Biochemist: The target is a polymerase beta nucleotidyltransferase domain-containing protein from Bacillota.

Its sequence: MASVPQPIQEIISDYLQRVGNQIKIDKVILFGSYAKGQFSNDSDLDLAVFSDDFIGMEPIERFRLLFLQAADYGLDLQPLAFTISDLTEPAGIVAEILNTGQEITITGTFRPSDEVRRG

The starting 72-residue minibinder: MKIKKSELYEKVFPIIAKVFEIAKKAKDPDEAIELIKKAIAKITEDEDPEVVRFATKAFKYFLIYLLFKKKK

What is the site like?

Structural biologist: A target helix presents hydrophobic Ile60, Phe63, Phe67 and Leu68. Nearby lie acidic Asp44 and Asp76 and a nonpolar patch around Phe82 and Ile93. The binder docks through helices 1 and 3. All structures and binding outcomes here are computed predictions, not experimental measurements.

Biochemist: What does Y61A+F62M+I64T+F68Q do?

Structural biologist: Predicted binding is unchanged, so the parent sequence stays. On helix 3, Ala61 and Met62 give up aromatic packing against target Phe63, while Thr64 reaches target Leu80 and Phe82, and Gln68 hydrogen-bonds to the target's Ala91 backbone. Losses and gains may cancel.

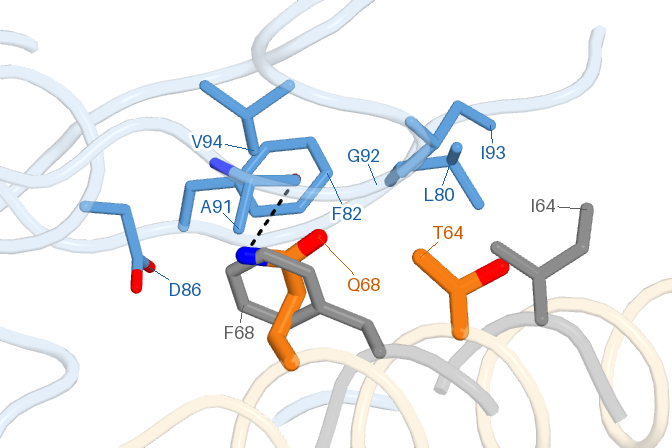
F68Q and I64T near target Phe82, Ala91 and Ile93, with old side chains gray, new ones orange and target residues blue. Dashes in these pictures mark polar contacts in a single prediction; only those that persist from model to model count as bonds in the text.

Biochemist: And I16A+K57R+Y61S+F62M?

Structural biologist: It scores level with the parent sequence and is set aside. Binder Arg57 preserves the salt bridge to target Asp76, and Ser61 hydrogen-bonds to target Gln78 and Pro79, perhaps compensating for the missing ring.

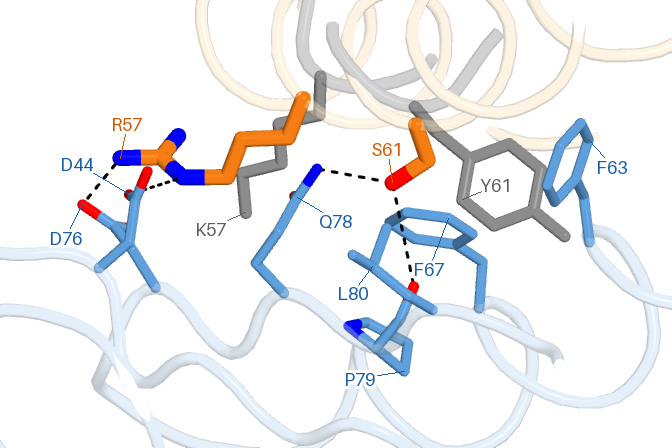
Y61S and K57R beside target Asp76, Gln78 and Pro79.

Biochemist: What about T56R+Y61A+F62M+F68Q?

Structural biologist: Predicted binding is improved, making this the parent sequence. Gln68 trades phenylalanine's packing for hydrogen bonds to the target backbone at Ala91 and Ile93, and binder Lys57 gains a salt bridge to target Asp44. The other mutated residues make little or no contact. Unlike the first step, this adds Arg56 and keeps Ile64, so no single mutation earns the credit.

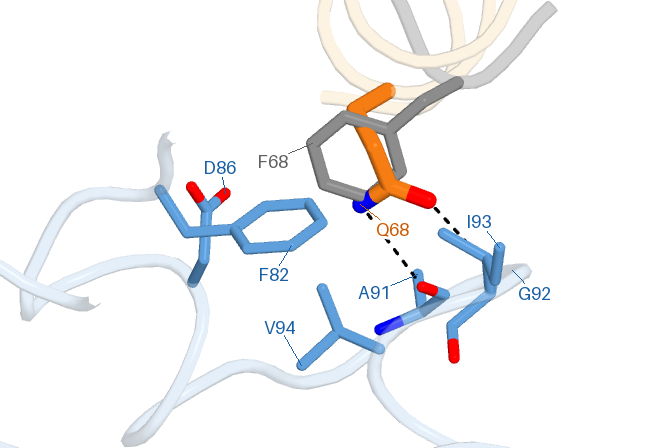
F68Q beside target Ala91 and Ile93.

Biochemist: How does K2F+Q68L fare?

Structural biologist: Predicted affinity holds steady, and neither is kept. Binder Leu68 replaces the hydrogen bonds with packing against target Phe82 and Val94, apparently an even exchange. Phe2, in the binder's opening loop, finds no lasting partner.

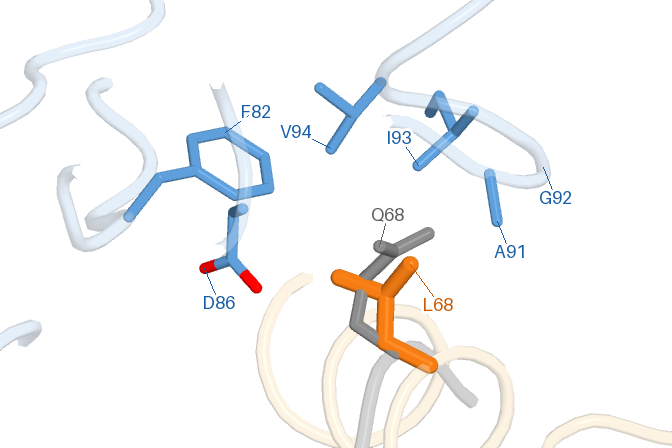
Q68L near target Phe82 and Val94.

Biochemist: And F13Y+K60L+I64R+Q68L?

Structural biologist: It underperforms badly in silico and is dropped. No reliable docking emerges, so the new contacts are unknown. Binder Lys60 pairs with target Asp46 in the parent sequence, and Ile64 lies against target Leu80 and Ile93. Removing one charge and pushing another into a nonpolar patch could both hurt.

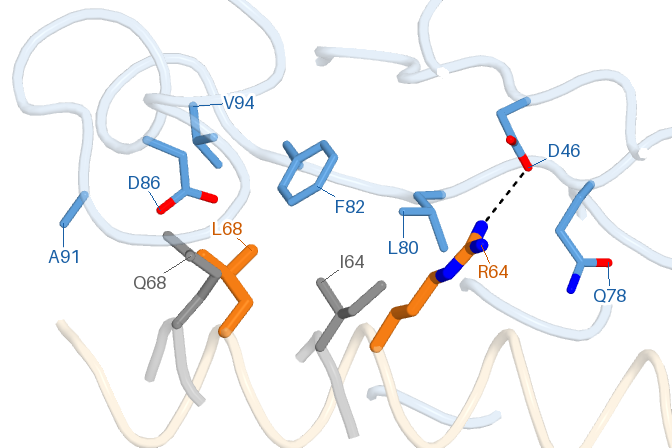
Q68L and I64R with target Leu80, Phe82 and Val94.

Biochemist: What happens with K5E+L8E?

Structural biologist: Predicted binding is unchanged, and the parent sequence stands. On helix 1, position 5 loses its salt bridge to target Asp72, and Glu8 makes no stable contact. Binder Glu10 pairs with target Arg64, possibly offsetting that.

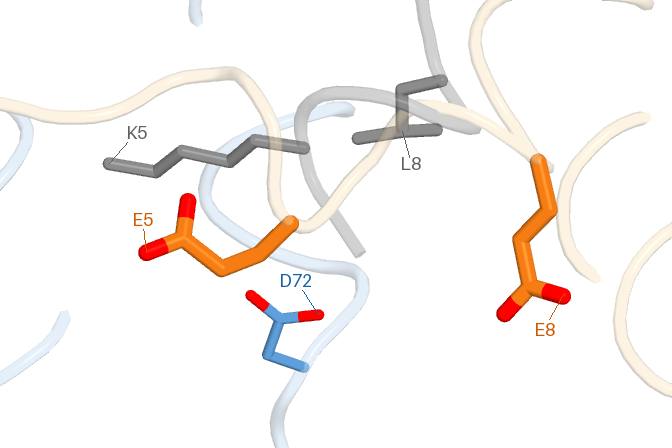
K5E and L8E near target Asp72, with the old binder overlaid on the new pose.

Biochemist: And K2S+F54W+K57R+K71S?

Structural biologist: It scores about the same and is not retained. Where binder Phe54 only grazes the target, Trp54 covers target Phe67, Ala70 and Ala71. Arg57 still pairs with target Asp76 but loses Asp44, and both serines are peripheral.

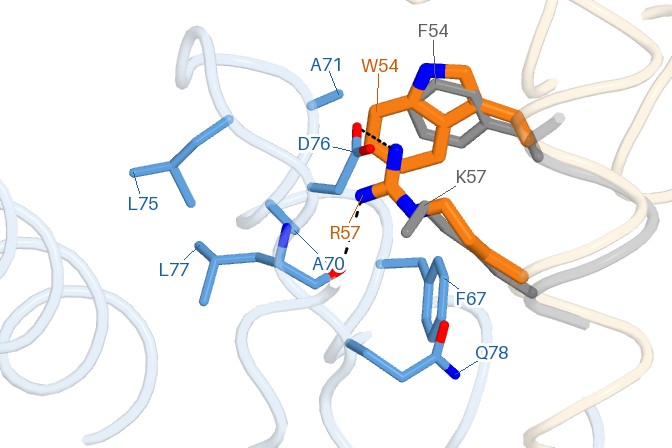
K57R and F54W beside target Phe67, Ala71 and Asp76.

Biochemist: What about F54W+A58V?

Structural biologist: This pair outperforms the parent sequence in silico and is carried forward. On helix 3, Trp54 rests against target Phe67 and Ala71 and hydrogen-bonds to the Phe67 backbone. Binder position 58 switches from target Phe63 to Phe67. Larger hydrophobic side chains plausibly fit this surface better, though neither mutation is isolated.

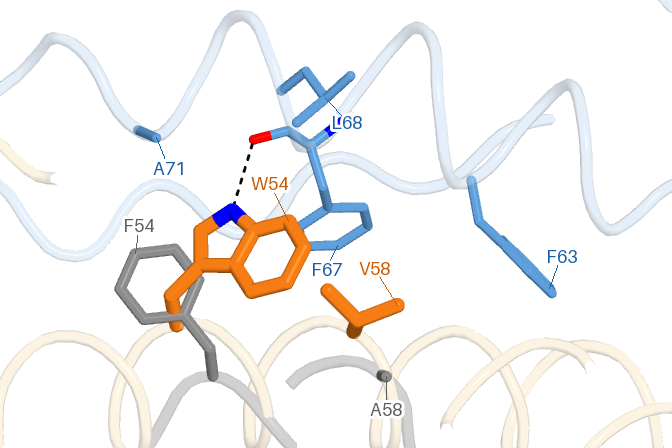
F54W and A58V near target Phe63, Phe67 and Ala71.

Biochemist: And F13V+F20L+W54F+K60Q?

Structural biologist: Predicted affinity decreases sharply, so they are discarded. The smaller Val13 and Leu20 lose much of helix 1's packing, including against target Phe63. Binder Phe54 lacks the indole's hydrogen bond, Gln60 loses a salt bridge to target Asp44, and the binder shifts position. Any of these may contribute.

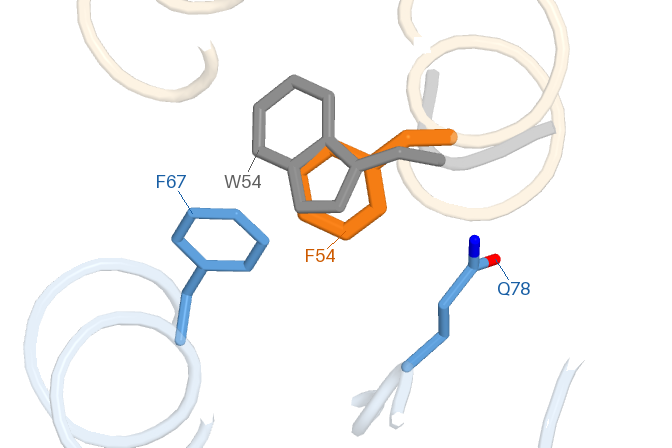
W54F near target Phe67 and Gln78, with the old binder overlaid on the new pose.

Biochemist: What does M1S+K71A do?

Structural biologist: It is expected to enhance affinity, and both mutations stay. The contacts don't explain why: neither old residue engages the target steadily, nor does Ser1, and binder Ala71 merely brushes target Ala91 and Gly92.

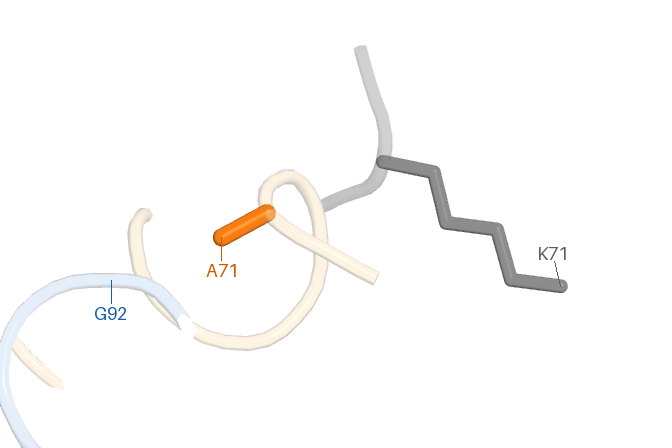
K71A near target Gly92.

Biochemist: And S6R?

Structural biologist: Predicted binding is unchanged, so serine remains. Arginine gives this otherwise unengaged helix 1 position a salt bridge to target Asp72, but also approaches target Arg18. Attraction and repulsion may balance.

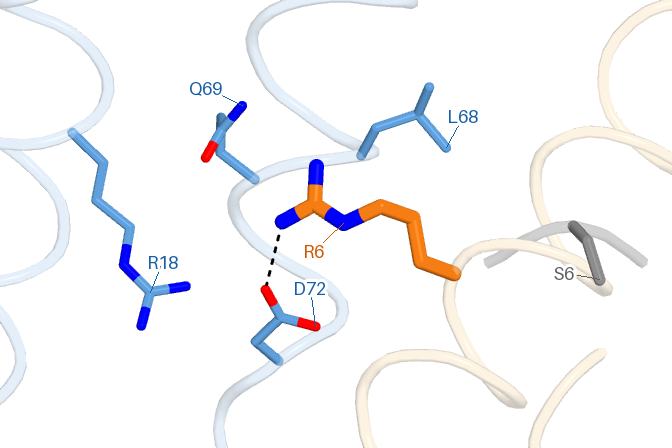
S6R near target Arg18 and Asp72, with the old binder overlaid on the new pose.

Biochemist: How about I16A alone?

Structural biologist: It scores above the parent sequence and replaces it. Either side chain only skims target Ile60, but binder Lys5 and Tyr9 now meet target Leu68, and Phe13 moves from target Ile60 and Phe63 to Phe67. The smaller residue may let helix 1 settle differently.

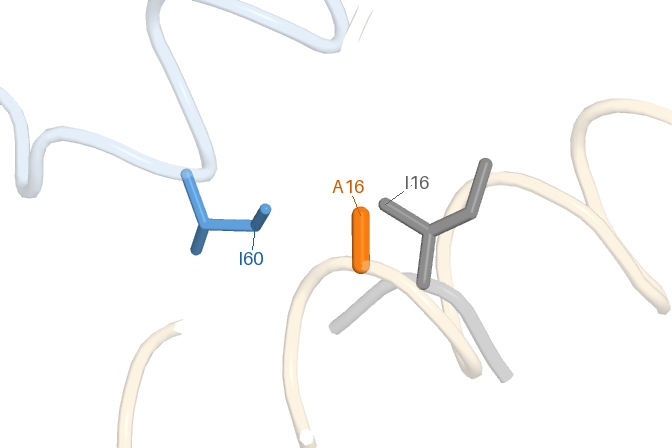
I16A beside target Ile60.

Biochemist: And K57L+Y65F?

Structural biologist: Predicted binding is greatly reduced, and the pair is rejected. Binder Leu57 still packs but forfeits the salt bridges to target Asp44 and Asp76. Phe65 touches target Pro59 and Phe63 just as tyrosine does, so the lost charge is the likelier cause.

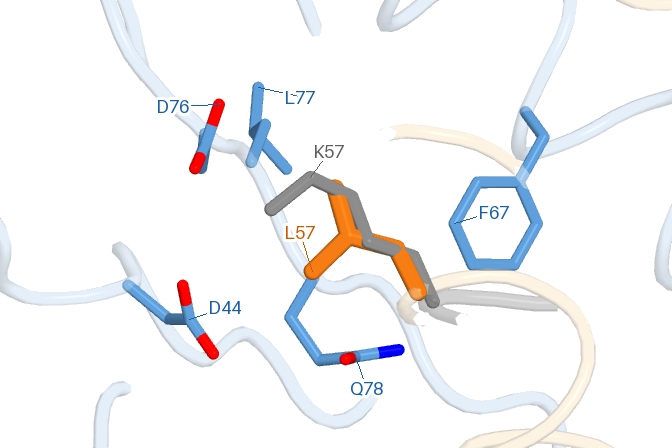
K57L near target Asp44, Phe67 and Asp76.

Biochemist: What about K24P?

Structural biologist: It scores far below the parent sequence and is dropped. Neither residue holds a target contact. Proline lacks a backbone amide hydrogen and may distort helix 1, which would fit binder Ala17 parting from target Ile60.

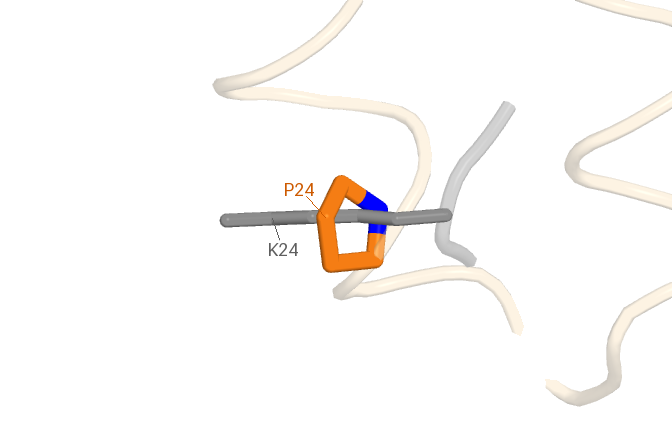
K24P, with no target residue close enough to draw.

Biochemist: And K57L by itself?

Structural biologist: Predicted affinity again decreases steeply, so lysine stays. The backbone hydrogen bond to target Gln78 survives, but both salt bridges vanish. The drop needs no help from Y65F.

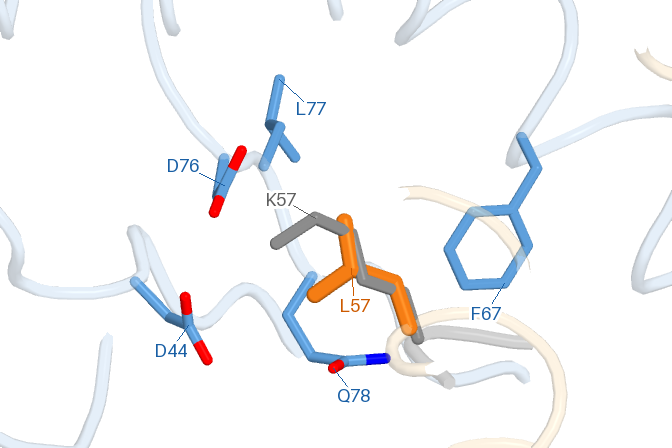
K57L beside target Asp44, Asp76 and Gln78.

Biochemist: What does K60R+A61D+Q68E+A71L do?

Structural biologist: It is expected to reduce affinity severely and is not kept. The modelled complex is too uncertain to read. Binder Ala61 normally sits against target Phe63 and Phe67, an unfavorable place for aspartate, and Glu68 could not donate hydrogen bonds as glutamine does. Both explanations are tentative.

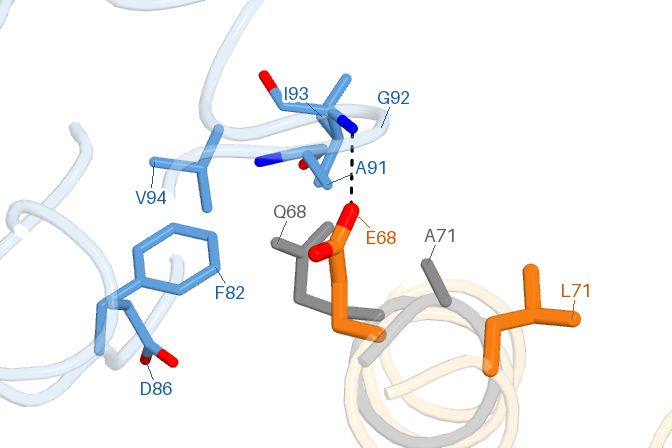
Q68E and A71L with target Ala91, Gly92 and Ile93.

Biochemist: And K57E?

Structural biologist: It underperforms heavily in silico and is discarded. Binder Glu57 still touches target Phe67, but loses the salt bridges and brings negative charge near target Asp44. With leucine also costly and arginine tolerated in combinations, this position appears to need positive charge.

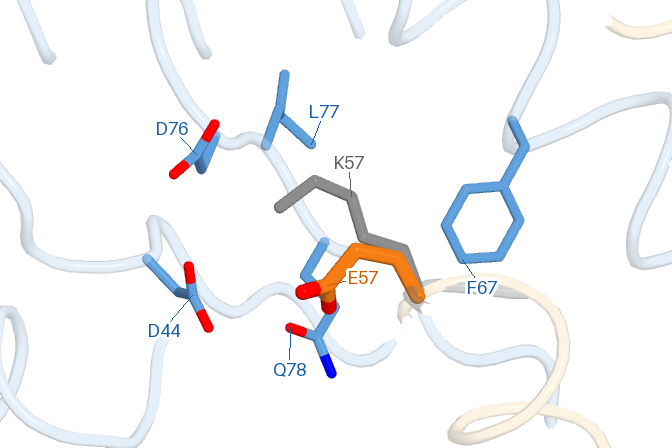
K57E near target Asp44, Phe67 and Asp76.

Biochemist: Which design is best overall?

Structural biologist: The one carrying M1S+I16A+F54W+T56R+A58V+Y61A+F62M+F68Q+K71A, which scores far above the start and has a confidently predicted interface.

Its sequence: SKIKKSELYEKVFPIAAKVFEIAKKAKDPDEAIELIKKAIAKITEDEDPEVVRWARKVFKAMLIYLLQKKAK

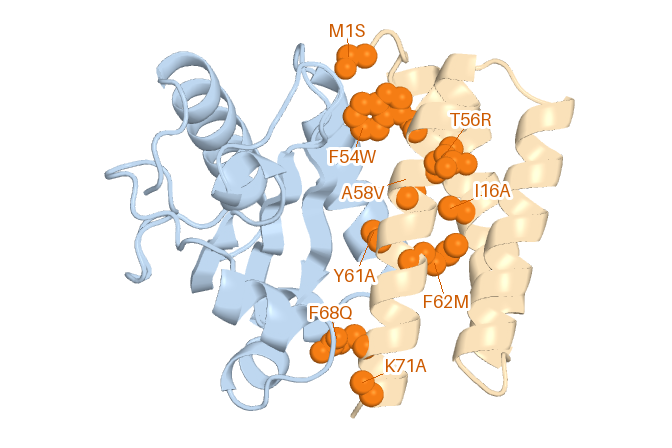
The final complex, with the target pale blue, the binder pale orange and side chains that differ from the start as orange spheres.

Biochemist: So what does this target want from a binder?

Structural biologist: Most clearly, the predictions favor a positive side chain at binder position 57, facing target Asp44 and Asp76. They also favor hydrophobic cover for the target helix around Phe63 and Phe67, supplied by binder Phe13, Trp54, Val58 and Tyr65, with small alanine at 16. Binder Ile64 suits the nonpolar patch, while position 68 accepts glutamine for backbone hydrogen bonds or leucine for packing.

They disfavor removing or reversing the charge at 57 and placing proline within helix 1. Less certainly, since those mutations come in groups, they disfavor charges at binder positions 61 and 64, shrinking its Phe13, Phe20 and Trp54 together, and replacing its Lys60.